A tryptophan near the start of a helix, just past a glycine-rich loop and among several lysines and arginines, marked the binding site on this DUF4332 domain-containing protein from a Candidatus Bathyarchaeota archaeon. The binder was a nanobody, numbered here sequentially along its chain. No design was made or assayed, and all structures and binding effects were computed.

Target: MEEEKPEVAAPKTFIELTKVKGIGPKWSERLRNAGVNSADELAKCNSKELAEKLGVSEKIVSRWIRNANEIVANK

Starting nanobody: QVQLQESGGGLVQAGGSLRLSCAASGSSLSGHSVGWYRQAPGKQRELVAVIIDGDTSYADSVKGRFTISRDNAKNTVYLQMDSLRPEDTAVYYCNADGTGPEGGYYWGQGTQVTVSS

Folding the sequences together gives this model.
């Protein structure tokens, strides 16, 4: 059984949702409630499925996903 | 800080049109998702429309009748409301949700839209 480690020895890439253009505190909360917790995760989401969960158009979600990919790619 | 000022609300007959404006000051709306919400008496506030850059989304109840648009030069977002119905009666709120140094979650004070039959 592994214990939780408090140190930051080899962190997984974690970019906050609020770093993504167009996502602030409100949309980040909605995304977390839908199971998306980082820009890295958002970048990999299926736009149609996420749009259905959020109740918005696939175009809006595709825009957010593109914006997330820009940030993930720049690291 | 972003400050939002709504205008364009009022009383209109069913079938009529109104254009709401949401003018931002303090900082650019660039980097924000900007939305219009409405709250009718006794109901929860609901999302009506949202825009980020040139991409938009609408609630099913307003599709084909409402159009959200953005004028970056004026730092203003509009909601064109056509074919208005009594059920569109509500206080309409502008909201900005965004990132960056001036990022955050901001609401306007709201503007009343009343549609009479």
């Amino acid at each position: 059984m592994e214990e939780e480690k408090p140190e930051v020895a080899a962190p997984k890439t974690f970019i906050e949702l609020t770093k993504v253009k167009g996502i602030g505190p409100k949309w980040s909360e909605r995304l977390r409630n839908a199971g998306v917790n980082s820009a890295d995760e958002l970048a990999k989401c299926n736009s149609k499925e996420l749009a259905e969960k959020l109740g918005v158009s696939e175009k809006i979600v595709s825009r957010w996903i593109r914006n997330a990919n820009e940030i993930v790619a720049n690291k | 800080q972003v400050q939002l000022q709504e205008s364009g609300g009022g009383l209109v007959q069913a079938g009529g049109s109104l254009r709401l404006s949401c003018a931002a000051s303090g900082s650019s709306l660039s980097g924000h998702s900007v939305g219009w919400y409405r709250q009718a008496p006794g109901k929860q506030r609901e999302l009506v429309a949202v825009i980020i850059d040139g991409d938009t989304s609408y609630a099913d109840s307003v599709k084909g009748r409402f159009t959200i648009s953005r004028d970056n030069a004026k730092n203003t977002v509009y909601l064109q409301m056509d074919s208005l119905r009594p059920e569109d009666t509500a206080v309409y709120y502008c909201n900005a949700d965004g990132t960056g140094p001036e990022g955050g979650y901001y609401w306007g004070q709201g503007t009343q839209v009343t549609v009479s039959s």

Y105E, in CDR3, was predicted to be strongly beneficial. The tyrosine had rested against the target's P25 and K26, and the glutamate did the same. A negative charge may suit this basic surface better than an aromatic ring, although no new salt bridge appeared. This variant became the parent.

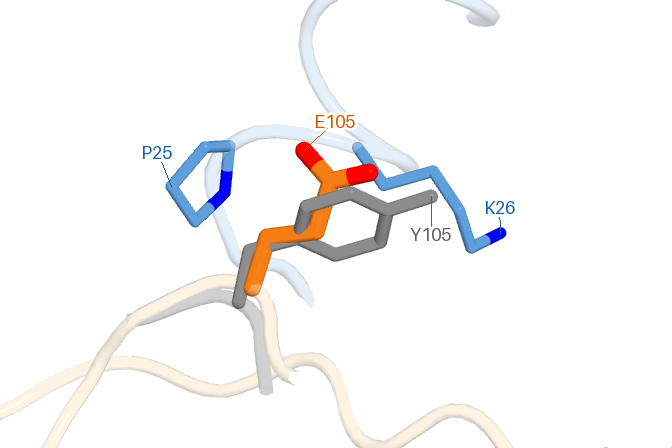
Y105E beside the target's P25 and K26, with the old side chain in gray, the new one in orange and target residues in blue. Each close-up shows one of several predicted models, with close polar atoms joined by dashes; the text follows the consensus of the predictions, so the two can differ.

With G98P, also in CDR3, computed binding went down sharply. The glycine had only grazed the target's I23, G24 and P25, and the proline variant could not be placed reliably. Proline restricts the backbone and lacks an amide hydrogen, either of which might have disturbed the loop.

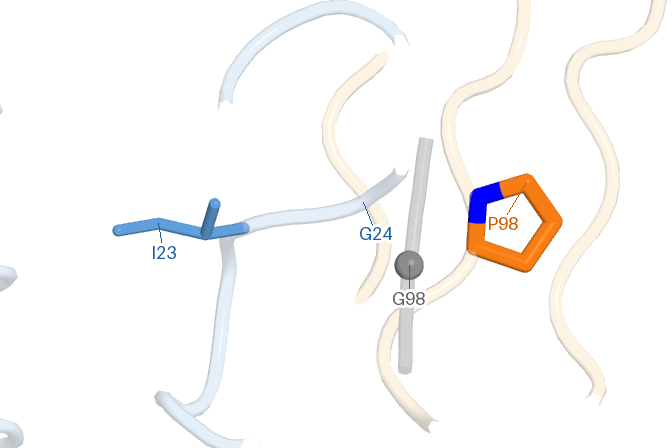
G98P with the target's I23 and G24.

D97E was expected to hurt. The CDR3 aspartate had hydrogen-bonded to the backbone of the target's G24, K26 and W27, where a carboxylate can cap the exposed amides at the start of a helix. Glutamate kept the bonds to K26 and W27 but lost the one to G24, while the binder's G31 and S33 lost theirs to the target's G22. The longer side chain probably fitted the cap less well.

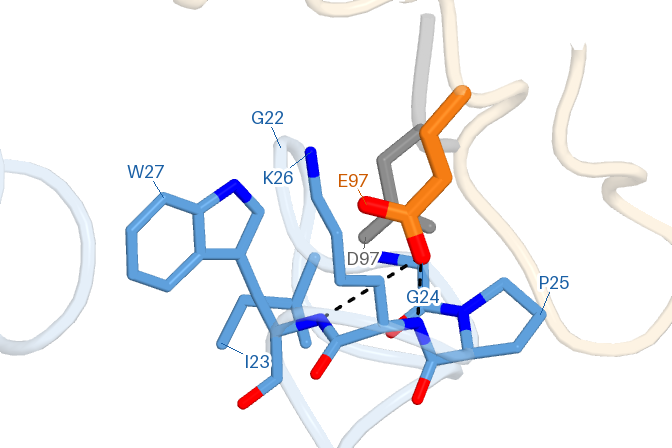
D97E with target residues G22 through W27.

The G104I variant was expected to be a weaker binder. Glycine and isoleucine alike made only glancing contact with the target's P25, so the added bulk in CDR3 found little use. Elsewhere, contacts were rearranged, and the binder's G31 lost its backbone hydrogen bond to the target's G22.

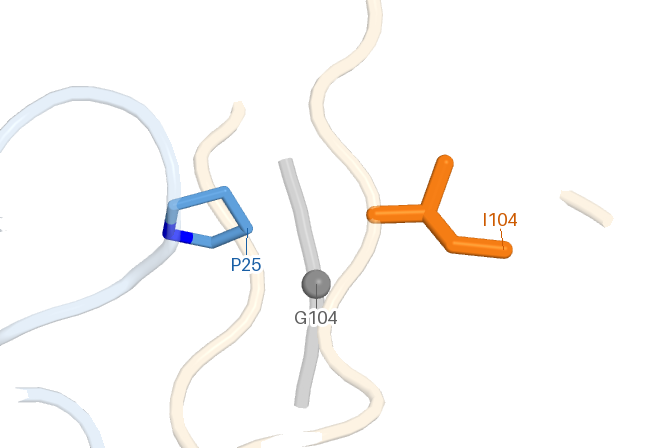
G104I near the target's P25.

D97N was predicted to be severely deleterious. The aspartate had held the backbone of the target's G24, K26 and W27, but with asparagine the binding mode became uncertain. Since the two side chains are nearly the same size, the result suggested that the cap depended on the charged carboxylate.

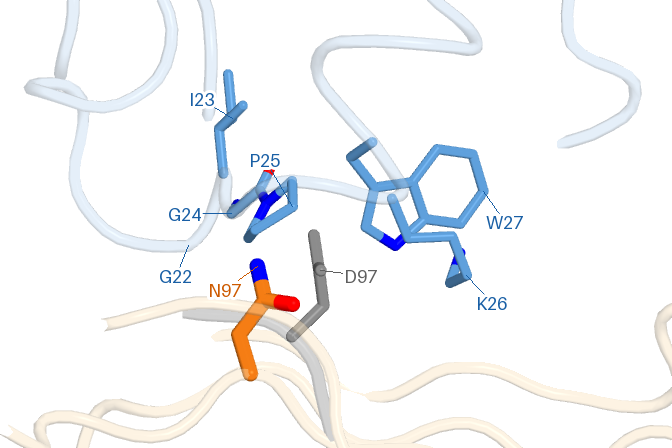
D97N laid onto the parent's pose, with target residues G22 through W27.

Computed binding went down with G104F. The ring, like the glycine, scarcely reached the target's P25, and the contacts offered no explanation for the decline.

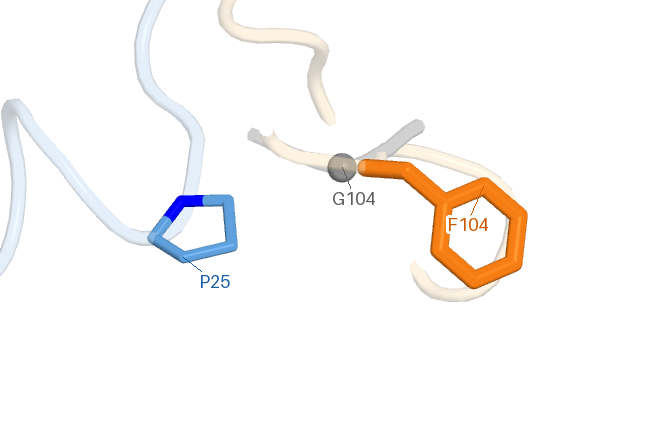
G104F near the target's P25.

D53S, in CDR2, was expected to help. The aspartate had formed salt bridges with the target's K21 and R63, which the serine merely brushed. Next door, the binder's I52 left R63 and gained contact with the target's W27 and W64, although other contacts were lost. Exposed salt bridges can be worth little once the cost of shedding water is paid, and the serine may have let CDR2 settle better. It was carried forward alongside E105.

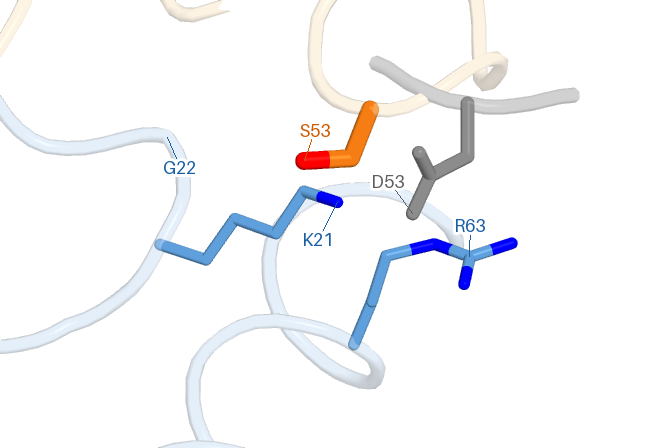
D53S with the target's K21, G22 and R63.

S53D and G104A together were expected to give a much weaker binder. The restored aspartate regained its salt bridges with the target's K21 and R63, while the alanine stayed at the fringe of P25. The reversal undid a favorable substitution, but this pair alone could not show how the loss was divided.

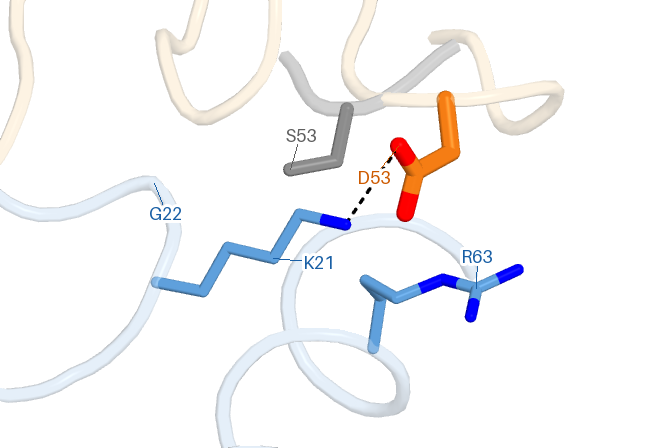
S53D with the target's K21, G22 and R63.

G104A by itself sent computed binding steeply down. Its slight contact with the target's P25 was unchanged, but the binder's T99 shifted from the target's T18 toward G22, and the framework's W107 lost contact with the target's K26. Small, branched and aromatic replacements had all fared poorly, suggesting that CDR3 needed a backbone shape here that glycine adopts most easily.

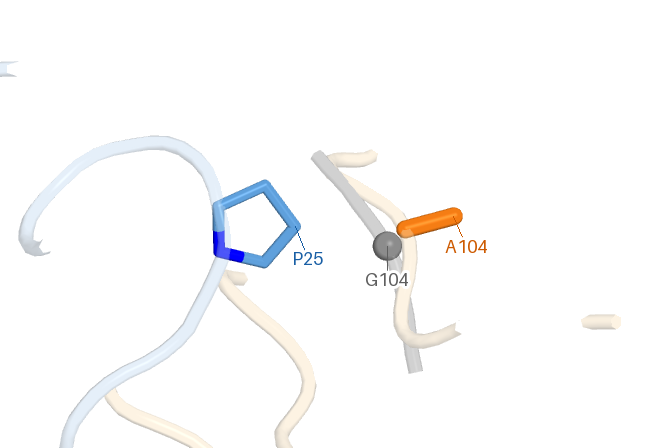
G104A near the target's P25.

Combining D97N with E105D was predicted to be highly deleterious. In the parent, D97 had capped the helix and E105 had lain against the target's K26, but no dependable complex emerged for the variant. D97N had done the same alone in an earlier parent, so the effect of shortening E105 remained unknown.

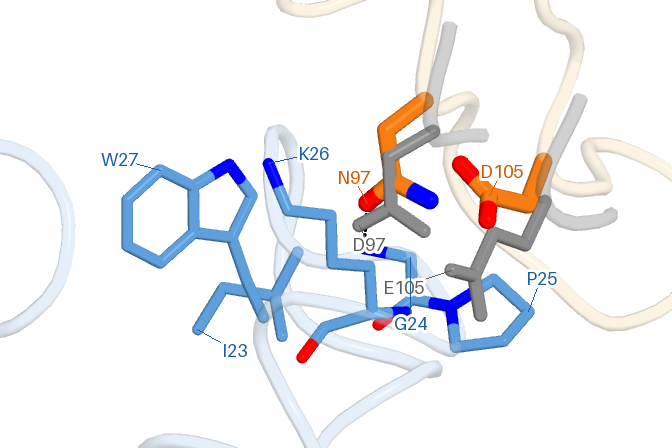
D97N and E105D with target residues I23 through W27.

G98L was predicted to be neutral. Leucine, like glycine, only skimmed the target's G24 and P25, while the binder's S33 traded its hydrogen bond to the target's G22 for one to W27. The position apparently had room for a side chain, but the parent kept its glycine.

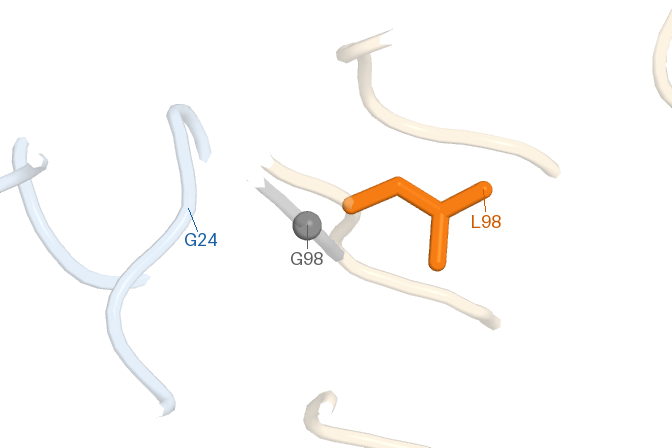
G98L beside the target's G24.

S33R, in CDR1, was expected to hurt badly. The serine had hydrogen-bonded to the backbone of the target's G22, and the arginine variant had no trustworthy placement. A long cation may have been both crowded by the loop and repelled by nearby lysines.

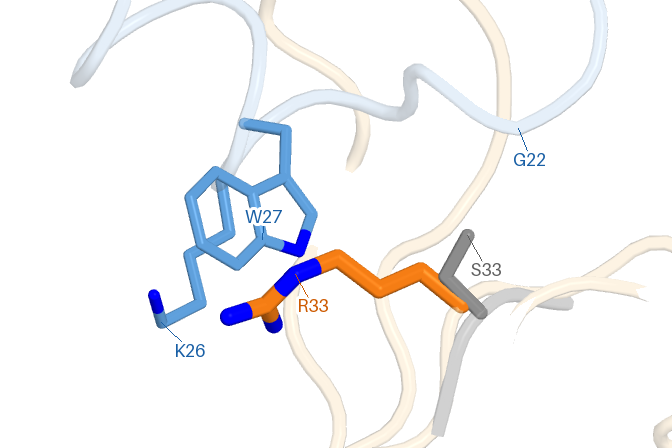
S33R laid onto the parent's pose, with the target's G22, K26 and W27.

For S33D, computed binding went far down. The aspartate lost the hydrogen bond to the target's G22 and sat loosely near that loop and W27, while the binder's T56 lost its backbone bond to the target's S57. With both charges disfavored, this position seemed to need a small, neutral hydrogen-bond donor.

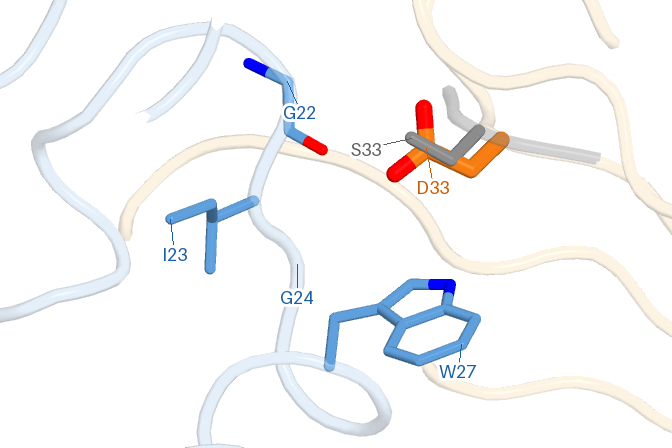
S33D with the target's G22, I23, G24 and W27.

The variant carrying S57F and D97L was expected to be a far weaker binder. The binder's S57, in CDR2, had touched the target's V56 and hydrogen-bonded to the backbone of the target's S57, while D97 had capped the helix. Neither hydrophobic side chain could supply those bonds, and the complex could not be modelled with confidence. Losing the cap might have been enough, but the substitutions were not separated.

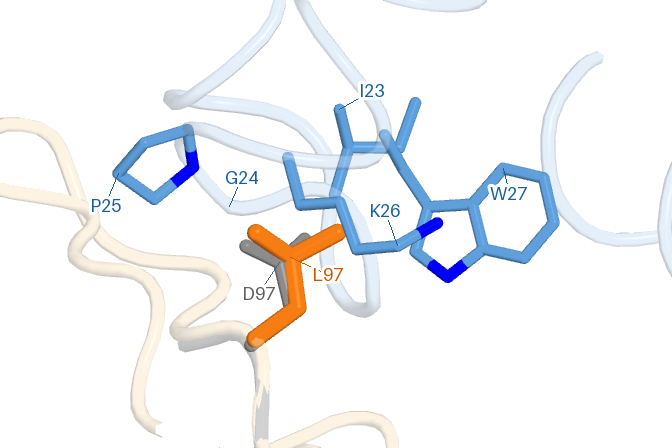
D97L laid onto the parent's pose, with target residues I23 through W27.

G98Y left computed binding essentially unchanged. Like the glycine, the tyrosine hardly engaged the target's G24 and P25, and it only brushed I23. The binder's S33 again switched from the target's G22 to W27. Tolerance of both leucine and tyrosine suggested that proline's problem had been its backbone rather than its bulk. The parent was retained.

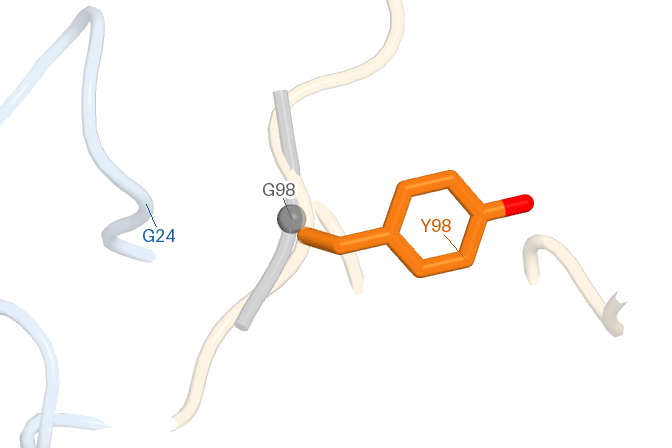
G98Y beside the target's G24.

H32Y with T99S was predicted to be beneficial. In CDR1, neither histidine nor tyrosine made steady contact with the target. In CDR3, the threonine had leaned on the target's T18, whereas the serine lay lightly along T18 and the loop from V20 to G24. The binder's G100 gained a backbone hydrogen bond to T18, and its L47 met the target's W27, though its Y37 lost a hydrogen bond to K26. The loops may have seated better, but neither substitution could be credited alone. Both were kept.

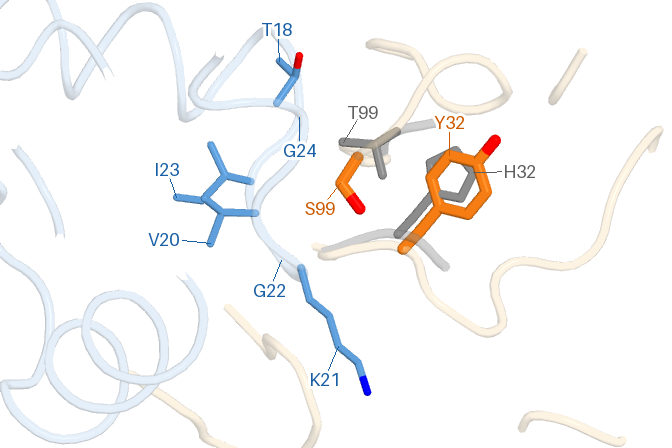
T99S and H32Y, with the target's T18 and V20 through G24.

That variant was the best overall, carrying H32Y, D53S, T99S and Y105E. Its interface was modelled with confidence, and it was expected to be a much stronger binder than the starting nanobody.

Final nanobody: QVQLQESGGGLVQAGGSLRLSCAASGSSLSGYSVGWYRQAPGKQRELVAVIISGDTSYADSVKGRFTISRDNAKNTVYLQMDSLRPEDTAVYYCNADGSGPEGGEYWGQGTQVTVSS

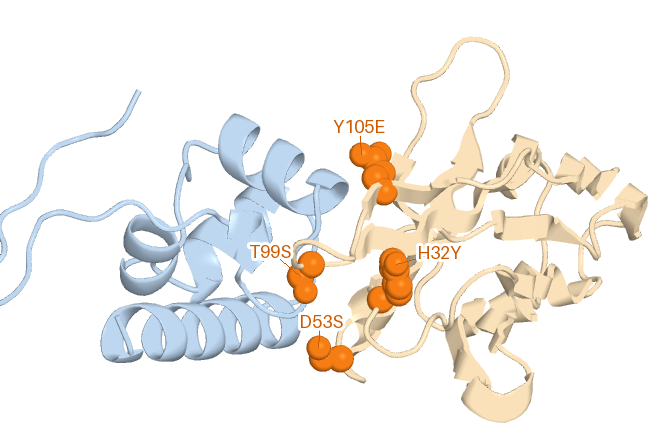
The final complex, with the target in pale blue, the binder in pale orange and the side chains that differ from the start as orange spheres.

For this target, the predictions favored a binder that satisfied the exposed backbone from G22 to W27, using aspartate at binder position 97 to cap the helix and serine at 33 beside the loop. They preferred glutamate to tyrosine at 105, next to the target's P25 and K26, serine to aspartate at 53, and glycine at 104. Y32 and S99 were favored as a pair.

The rest of the modelled interface was not varied in isolation. The binder's hydrophobic L47 and I52 covered the target's W27, with I52 also reaching I60 and W64, and the binder's Y37 and W107 lay against K26. Its D55 paired with the target's R63, while its T56 and S57 hydrogen-bonded to the target's S57.

The predictions argued against lengthening or neutralizing D97, placing either charge at 33, adding a side chain at 104 or putting proline at 98, where leucine and tyrosine were tolerated without gain. Although the site was basic, an acidic side chain was expected to help only where it fitted the local geometry.